The target is Immunity protein 22 from Eubacterium, or possibly one domain of it: MFCQSDVFWNNISEQNVSGDDIAEYIYSSDYLNTQNPTEYCEIENEYNPDLIRYFFEAEKYQTEEEYKEIFFQGFLDGDIDKKEYYAAELAFKNLINILSVKSNVYVYYEFLAPIDKNSPFHNSSDVDFDFEFVKSNQGKFVQIVDKFKLEQISILFAREIVIGYLIFDNIKSVLVCSGMHGYILSAEKLNRKLLNDISSQVRIEKVY

The starting binder is a nanobody, numbered sequentially along its chain: EVQLVESGGGLVQAGGSLRLSCVASGIILSNRAMAWYRQPPGNERDWVATIMDVITRYADSVKGRFTVSRDNAKNTLYLQMNSLEPEDTATYYCWDNRNEIWGQGTLVTVSS

The two are predicted to dock like this:
Amino acid sequence: MFCQSDVFWNNISEQNVSGDDIAEYIYSSDYLNTQNPTEYCEIENEYNPDLIRYFFEAEKYQTEEEYKEIFFQGFLDGDIDKKEYYAAELAFKNLINILSVKSNVYVYYEFLAPIDKNSPFHNSSDVDFDFEFVKSNQGKFVQIVDKFKLEQISILFAREIVIGYLIFDNIKSVLVCSGMHGYILSAEKLNRKLLNDISSQVRIEKVY
Amino acid sequence: EVQLVESGGGLVQAGGSLRLSCVASGIILSNRAMAWYRQPPGNERDWVATIMDVITRYADSVKGRFTVSRDNAKNTLYLQMNSLEPEDTATYYCWDNRNEIWGQGTLVTVSS
Repeated sequence: MFCQSDVFWNNISEQNVSGDDIAEYIYSSDYLNTQNPTEYCEIENEYNPDLIRYFFEAEKYQTEEEYKEIFFQGFLDGDIDKKEYYAAELAFKNLINILSVKSNVYVYYEFLAPIDKNSPFHNSSDVDFDFEFVKSNQGKFVQIVDKFKLEQISILFAREIVIGYLIFDNIKSVLVCSGMHGYILSAEKLNRKLLNDISSQVRIEKVY
Repeated sequence: EVQLVESGGGLVQAGGSLRLSCVASGIILSNRAMAWYRQPPGNERDWVATIMDVITRYADSVKGRFTVSRDNAKNTLYLQMNSLEPEDTATYYCWDNRNEIWGQGTLVTVSS
């Protein structure tokens, strides 16, 4: 039960954290306690209101529909402009690298779907994934110290091969993403220099 | 031992709705990715939806019509299916990604 910020971040440093502990920290009590599926669809503030929320997106296109067609599905279909797709993927990877310079990095993830020959994971031959590492560590709280493994993990999130969290302890922030956009949930206001570095790569804005 | 038991399938007319349930035992749903798959008659199993906490994803063919959710207190995964089409006819399975375990399935038939 790590609902309080100090308790959660102390247990992060000792690596004594589960997926349930992360969920209890970042989501609102109303979301966690909803027992009616219709009410789940109507909950508008699913995150913990005590956390500062920053929206980020790696693509520079202005419409949500254009984004979904280009980045969300295009990897699987192969018809999008690959230059713009890979520019966004690089921006997302650079975001993670920027956050990692200021913090230790932890990850918790699970595969989006079973791995088979038609999986996006199998179609990612342009990246030398350590598949044994990725498969053996799903569902576990893991510290990532190797820069090349962090870049591989970043791509797995960007391509929606996995879903989960990236955790940055020195800045007390949790990144929750849907592909290459999502939220940074922070116990503390991110400093101006860090926000400037982030904004050079991705769109970022504070959400009340 | 881990068990997943689906229910709620049946015959429904096009445009109708059904809610499928998947009751889990031997695991805790709230800390893992859970998914729905479907197998149309004579075809391969197709991914339908995945949920992990607040993160949901849907196959294009069901976006806007289907909603995946869970009730953590009942350890139950749901699939709300609206605006059903004959092409949605299939046996629906829930899937525990971490243990790679399928349920027994529940048949949904959508008549035109």

All structures and binding effects here are computed and would need testing by experiment.

The first step is W95I, in the binder's CDR3, where Trp95 rests against Pro114 in a target loop. Our model suggests that W95I greatly enhances recognition of the target. Ile95 only grazes the proline, but binder Arg57 gains a salt bridge to target Glu69 and binder Ile55 meets target Gly164, while a few other contacts lapse. The smaller side chain may let the nanobody settle more comfortably. This variant becomes the working design.

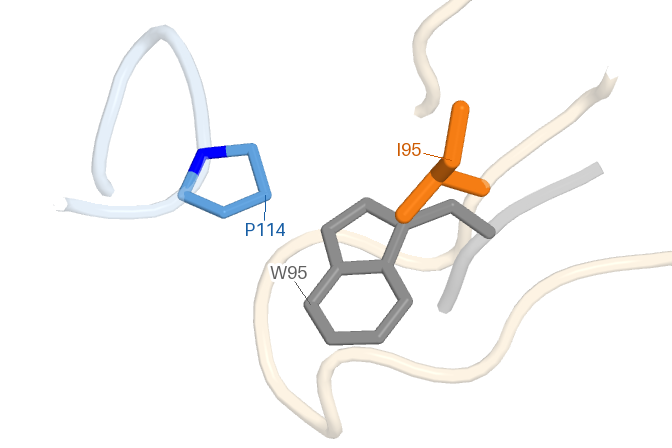
W95I beside target Pro114, with the old side chain gray, the new one orange and target residues blue. These views use one predicted model apiece and draw its polar contacts as dashes; only those that persist from model to model count as bonds in the text.

A33R/N97I alters two loops. In CDR1, Ala33 lies against Glu110 on a target strand, and in CDR3, Asn97 hydrogen bonds to the backbone of target Phe111 and Leu112. The pair is predicted to leave the nanobody a much weaker binder, with no reliable placement on the target. Arginine may be too bulky despite the nearby negative charge, and isoleucine cannot form side-chain hydrogen bonds, but the two effects cannot be separated. Both replacements are dropped.

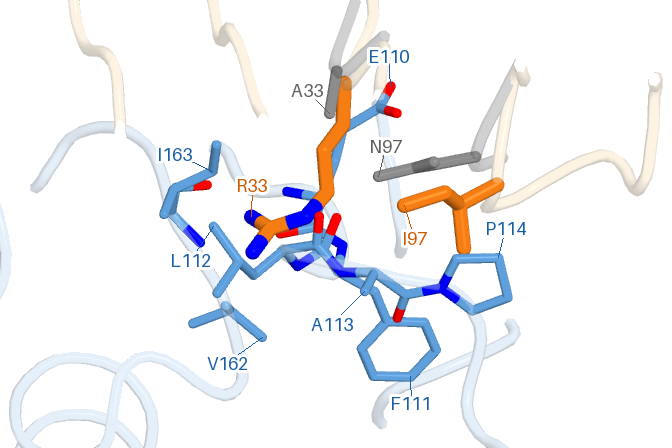
A33R/N97I overlaid on the earlier design's pose, near target Glu110, Phe111 and Leu112.

N31S changes a CDR1 asparagine that hydrogen bonds to Gly19 and Asp20 in a target helix and, through its backbone, to target Tyr108. Should N31S be adopted, the target is expected to be held more tightly. Ser31 keeps the bonds to Gly19 and Tyr108, though the one to Asp20 is not seen here. A shorter polar side chain probably fits more easily between helix and strand. The working design takes up N31S.

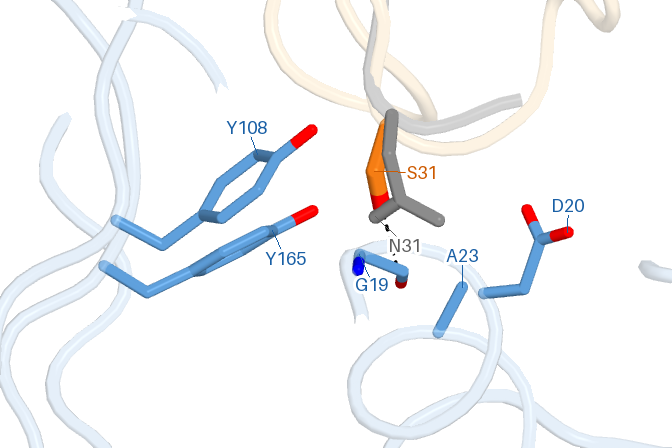
N31S among target Gly19, Asp20 and Tyr108.

Next comes R98K in CDR3, where Arg98 forms a salt bridge with target Glu110 and a hydrogen bond with target Tyr108. R98K weakens predicted binding. Lys98 still touches Glu110 but makes neither bond, reaching instead to the backbone of target Gln138. In this setting the exchange seems not to pay, even though the charge is preserved, and Arg98 stays.

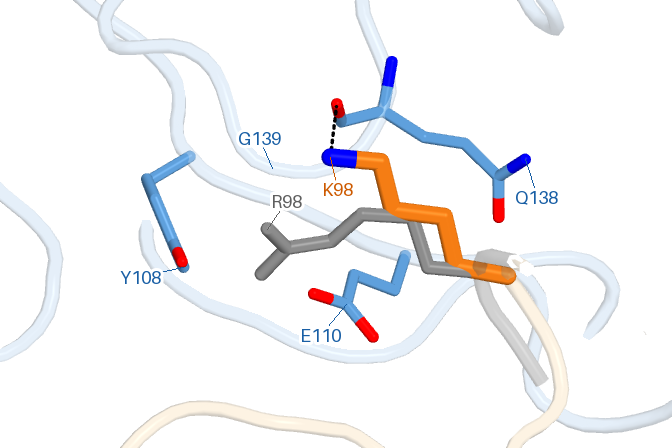
R98K near target Tyr108, Glu110 and Gln138.

T56K replaces a CDR2 threonine that only brushes target Ser178. Our model suggests that T56K hinders recognition of the target. Lys56 makes an equally faint contact with target Tyr40, so the contacts offer no clear explanation. The working design is unchanged.

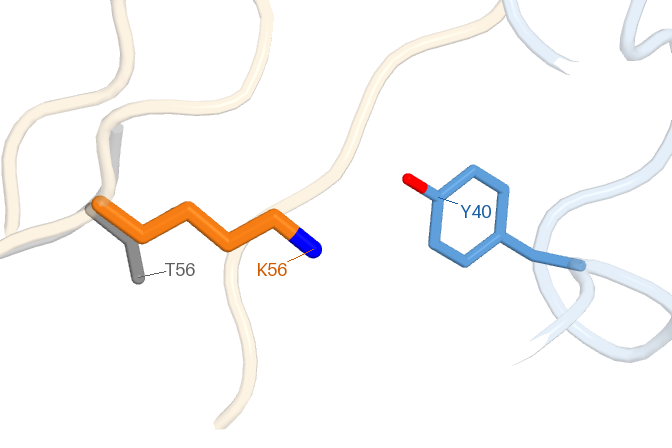
T56K beside target Tyr40.

N99A concerns a CDR3 asparagine with no lasting contact to the target. By prediction, it leaves the nanobody a much weaker binder. Ala99 is also out of contact, but binder Ser31 loses its hold on target Tyr108, and binder Asp96 comes close to the like charge of target Glu110. Asn99 may help to shape CDR3, and it is retained.

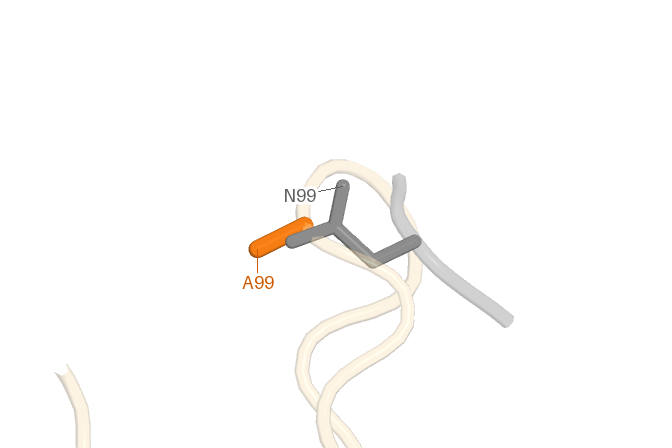
N99A, with no target residue near enough to draw.

M34V changes Met34 in CDR1, which likewise makes no steady contact with the target. Should M34V be adopted, the modelled hold on the target will be far weaker. Val34 does not reach the target either, and binder Ser31 no longer packs against target Tyr108. This position usually points into a nanobody's core, so a shorter, branched residue may support CDR1 poorly. Met34 stays.

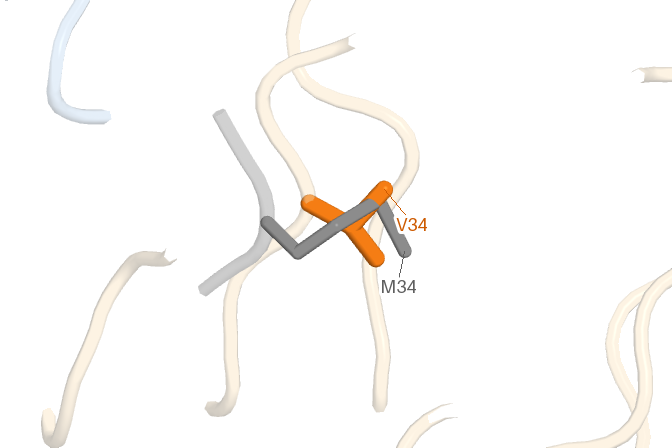
M34V, with no target residue within drawing range.

R98G removes the CDR3 side chain that bonds to target Glu110 and Tyr108. It sharply weakens computed binding. Gly98 scarcely reaches the target, the nanobody shifts, and binder Ser31 loses its hydrogen bonds to target Gly19 and Tyr108. A long, positive side chain here probably helps to fix the orientation of the whole binder. R98G is discarded.

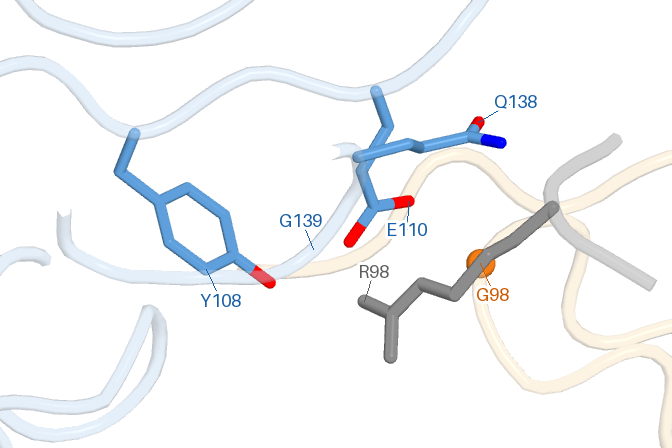
R98G near target Tyr108, Glu110 and Gln138.

M34V/R98K combines replacements at Met34, away from the target, and Arg98, paired with target Glu110. Our model suggests that together they severely hinder recognition. The binder moves, Lys98 makes only glancing contacts, and binder Ser30 and Ser31 lose hydrogen bonds to the target helix. Each replacement was unfavorable alone in this working design, and neither rescues the other, so the pair is set aside.

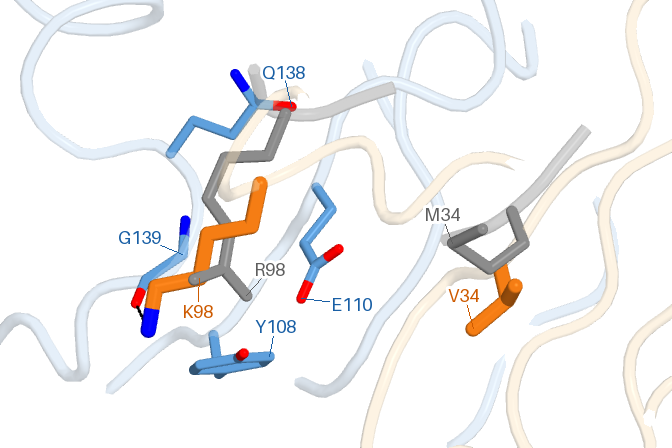
M34V/R98K, with target Tyr108, Glu110 and Gly139.

I55E changes a CDR2 isoleucine that sits on Ile163, Gly164 and Val176 in the target's strands. It is expected to leave the nanobody a far weaker binder, and no dependable bound arrangement emerges. The likely cost is that of pressing a charged group onto a hydrophobic patch, where it would shed water without finding a partner. Ile55 remains.

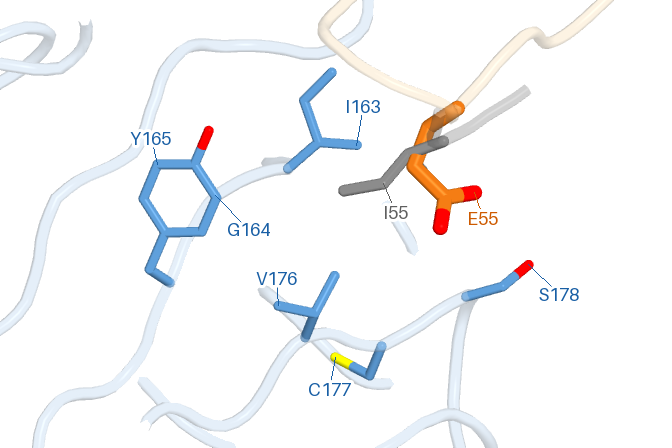
I55E against target Ile163, Gly164 and Val176.

A33P puts proline in place of the CDR1 alanine lying against target Glu110. Should A33P be adopted, the target is predicted to be held much more weakly, and the binder's position becomes uncertain. Proline restricts the backbone and lacks an amide hydrogen, which may matter because the backbone of Ala33 bonds to Glu110 in the starting model. The working design keeps alanine.

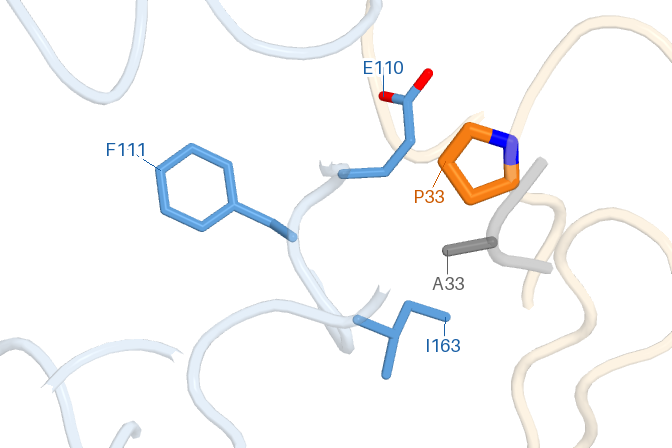
A33P near target Glu110, Phe111 and Ile163.

A33R/D53S changes that same alanine together with Asp53 in CDR2, which touches target Tyr27 and hydrogen bonds to target Tyr31 and Tyr165. The pair greatly weakens predicted binding, and the model cannot place the nanobody with confidence. Both variants containing Arg33 behave this way, which suggests crowding there, although serine may also be too short to reach Tyr165. Neither replacement is kept.

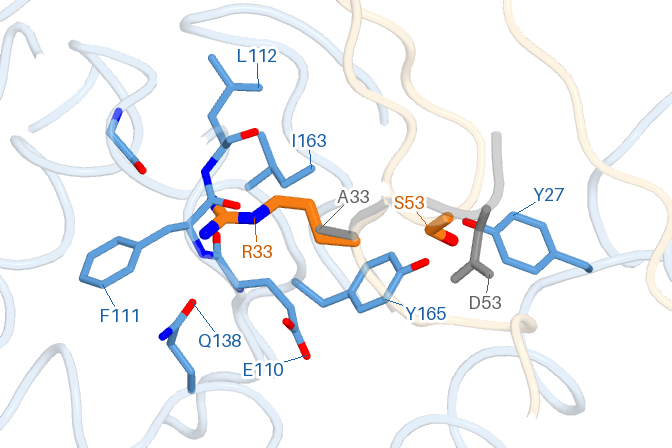
A33R/D53S overlaid on the earlier design's pose, near target Tyr27, Glu110 and Tyr165.

V54G/T56K alters two CDR2 positions. Val54 nestles among target Tyr27, Tyr31, Glu46 and Tyr47, while Thr56 lightly touches target Ser178. Our model suggests that the pair enhances recognition of the target. Gly54 gives up the packing but hydrogen bonds through its backbone to both Tyr27 and Tyr31, and Lys56 has no steady partner in this model. Since T56K alone was unfavorable, the gain appears to depend on glycine, which may let the loop turn closer to the tyrosines. Both replacements enter the working design.

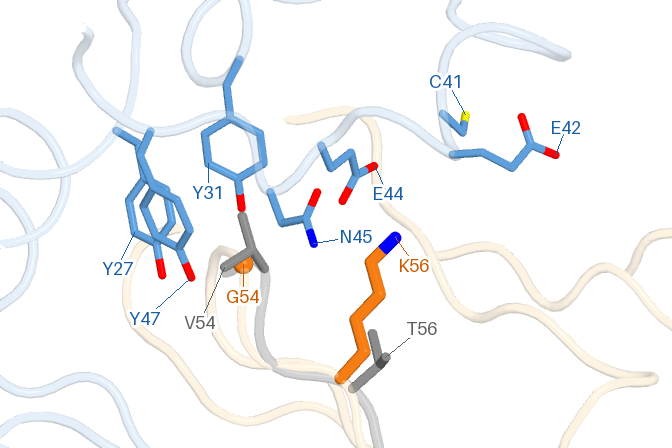
V54G/T56K near target Tyr27, Tyr31, Glu42 and Tyr47.

I28T/R98K changes Ile28 in CDR1, which has no regular target contact, and Arg98, which forms a salt bridge with target Glu110. The pair is computed to leave the nanobody a stronger binder. Thr28 stays clear of the target, Lys98 lies against Glu110 and bonds to the backbone of target Gln138, and binder Tyr78 meets target Pro37. Much the same contacts appeared when R98K alone was unfavorable, so they do not explain the reversal. The difference may lie in Thr28, the altered CDR2, or both. The pair is carried forward.

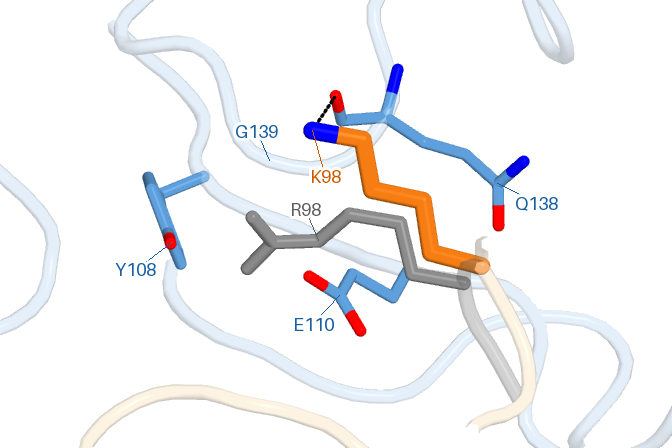
R98K near target Tyr108, Glu110 and Gln138.

S31G/T50W affects two hydrogen-bonding residues. Ser31 in CDR1 bonds to target Gly19, Asp20 and Tyr108, and Thr50 in CDR2 bonds to the backbone of target Leu112. Should the pair be adopted, the target is expected to be held far more weakly, with no trustworthy model of the complex. Both hydroxyl groups are lost and tryptophan may crowd Leu112, so either replacement could be responsible. The working design stands.

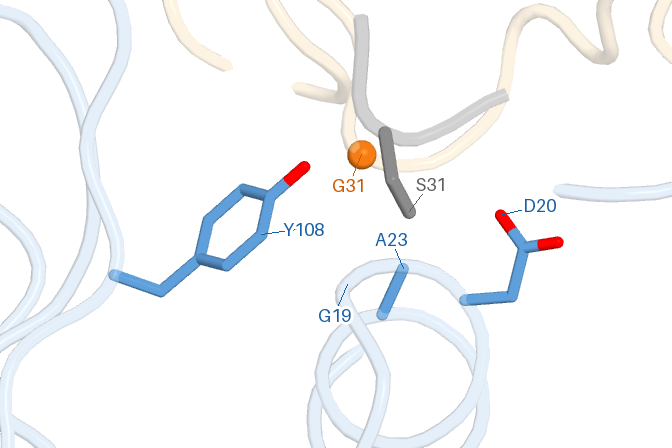
S31G beside target Gly19, Asp20 and Tyr108.

N97H replaces the CDR3 asparagine that bonds to the backbone of target Phe111 and Leu112. It weakens modelled binding. His97 keeps both bonds and adds packing against target Leu112, Ala113 and Pro114, while binder Tyr78 parts from target Pro37. The larger ring may nudge the nanobody out of its preferred position, so extra local contact need not help. Asn97 is retained.

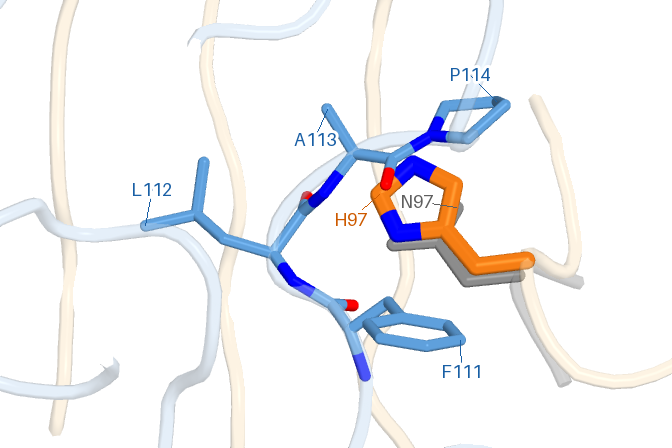
N97H along target Phe111, Leu112, Ala113 and Pro114.

R32N changes a CDR1 arginine at the fringe of target Glu110. Our model suggests that R32N hinders recognition of the target. Asn32 is just as marginal a contact, but the neighboring Ser31 loses its packing and backbone bond to target Tyr108. Arginine may steady the loop or offer a longer-range attraction to this acidic surface, and it stays.

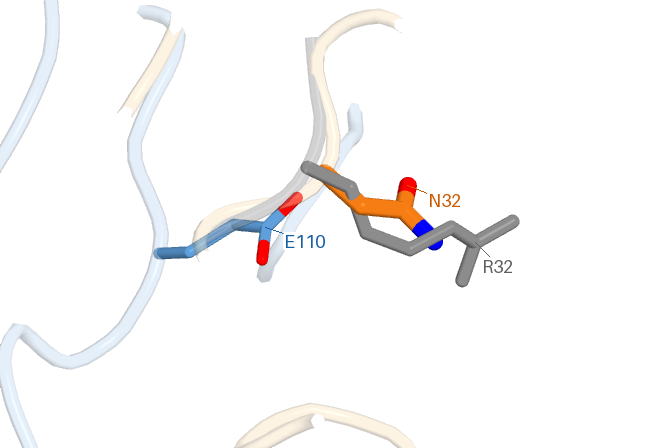
R32N near target Glu110.

R32N/G54L changes Arg32, beside target Glu110, along with Gly54, whose backbone bonds to target Tyr27. The pair is predicted to leave the nanobody a weaker binder. Leu54 packs against target Tyr27, Tyr31 and Glu46 but lacks the backbone bond, and binder Ser31 again loses Tyr108. R32N was unfavorable alone, so leucine's own effect is unclear, beyond the fact that it does not make up the loss. Neither is adopted.

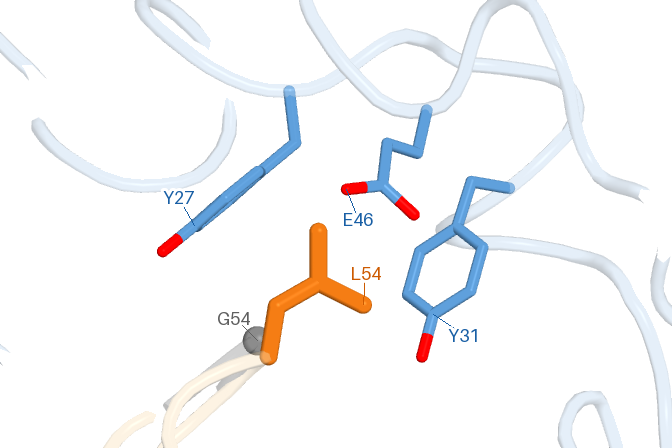
G54L among target Tyr27, Tyr31 and Glu46.

The best design overall carries I28T/N31S/V54G/T56K/W95I/R98K. It is predicted to bind far better than the starting nanobody, through a confidently modelled interface.

Its sequence is: EVQLVESGGGLVQAGGSLRLSCVASGITLSSRAMAWYRQPPGNERDWVATIMDGIKRYADSVKGRFTVSRDNAKNTLYLQMNSLEPEDTATYYCIDNKNEIWGQGTLVTVSS

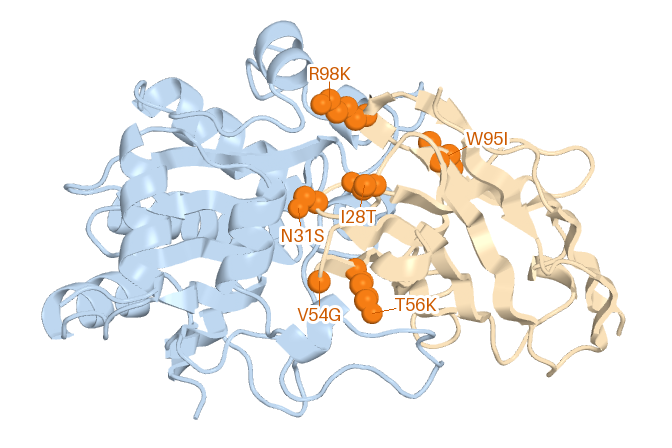
The final complex, with the target pale blue, the binder pale orange and the changed side chains as orange spheres.

Against this target, the predictions favor compact residues where the binder comes close. In CDR1, that means a small polar Ser31 between target Gly19, Asp20 and Tyr108, and Ala33 against target Glu110. In CDR2, they favor Gly54 near target Tyr27, with Asp53 bonding to the neighboring tyrosines and hydrophobic Met52 and Ile55 covering the patch around target Ile163. The target's backbone at Phe111 and Leu112 suits the modest polar side chains of binder Thr50 and Asn97, and isoleucine is preferred to tryptophan at binder position 95.

Positive residues complement the surrounding acidic surface. In the final model, binder Arg57 pairs with target Glu69 and Glu160, and binder Lys56 with target Glu42, although Lys56 did not help alone. Binder position 98 appears to need a long, basic side chain near Glu110, with the choice of arginine or lysine depending on the rest of the design.

The predictions argue against a negative charge at binder position 55, proline and probably arginine at 33, histidine at 97 and glycine at 98. They also favor keeping Arg32, Met34 and Asn99, which touch the target little or not at all but may hold the binding loops in shape.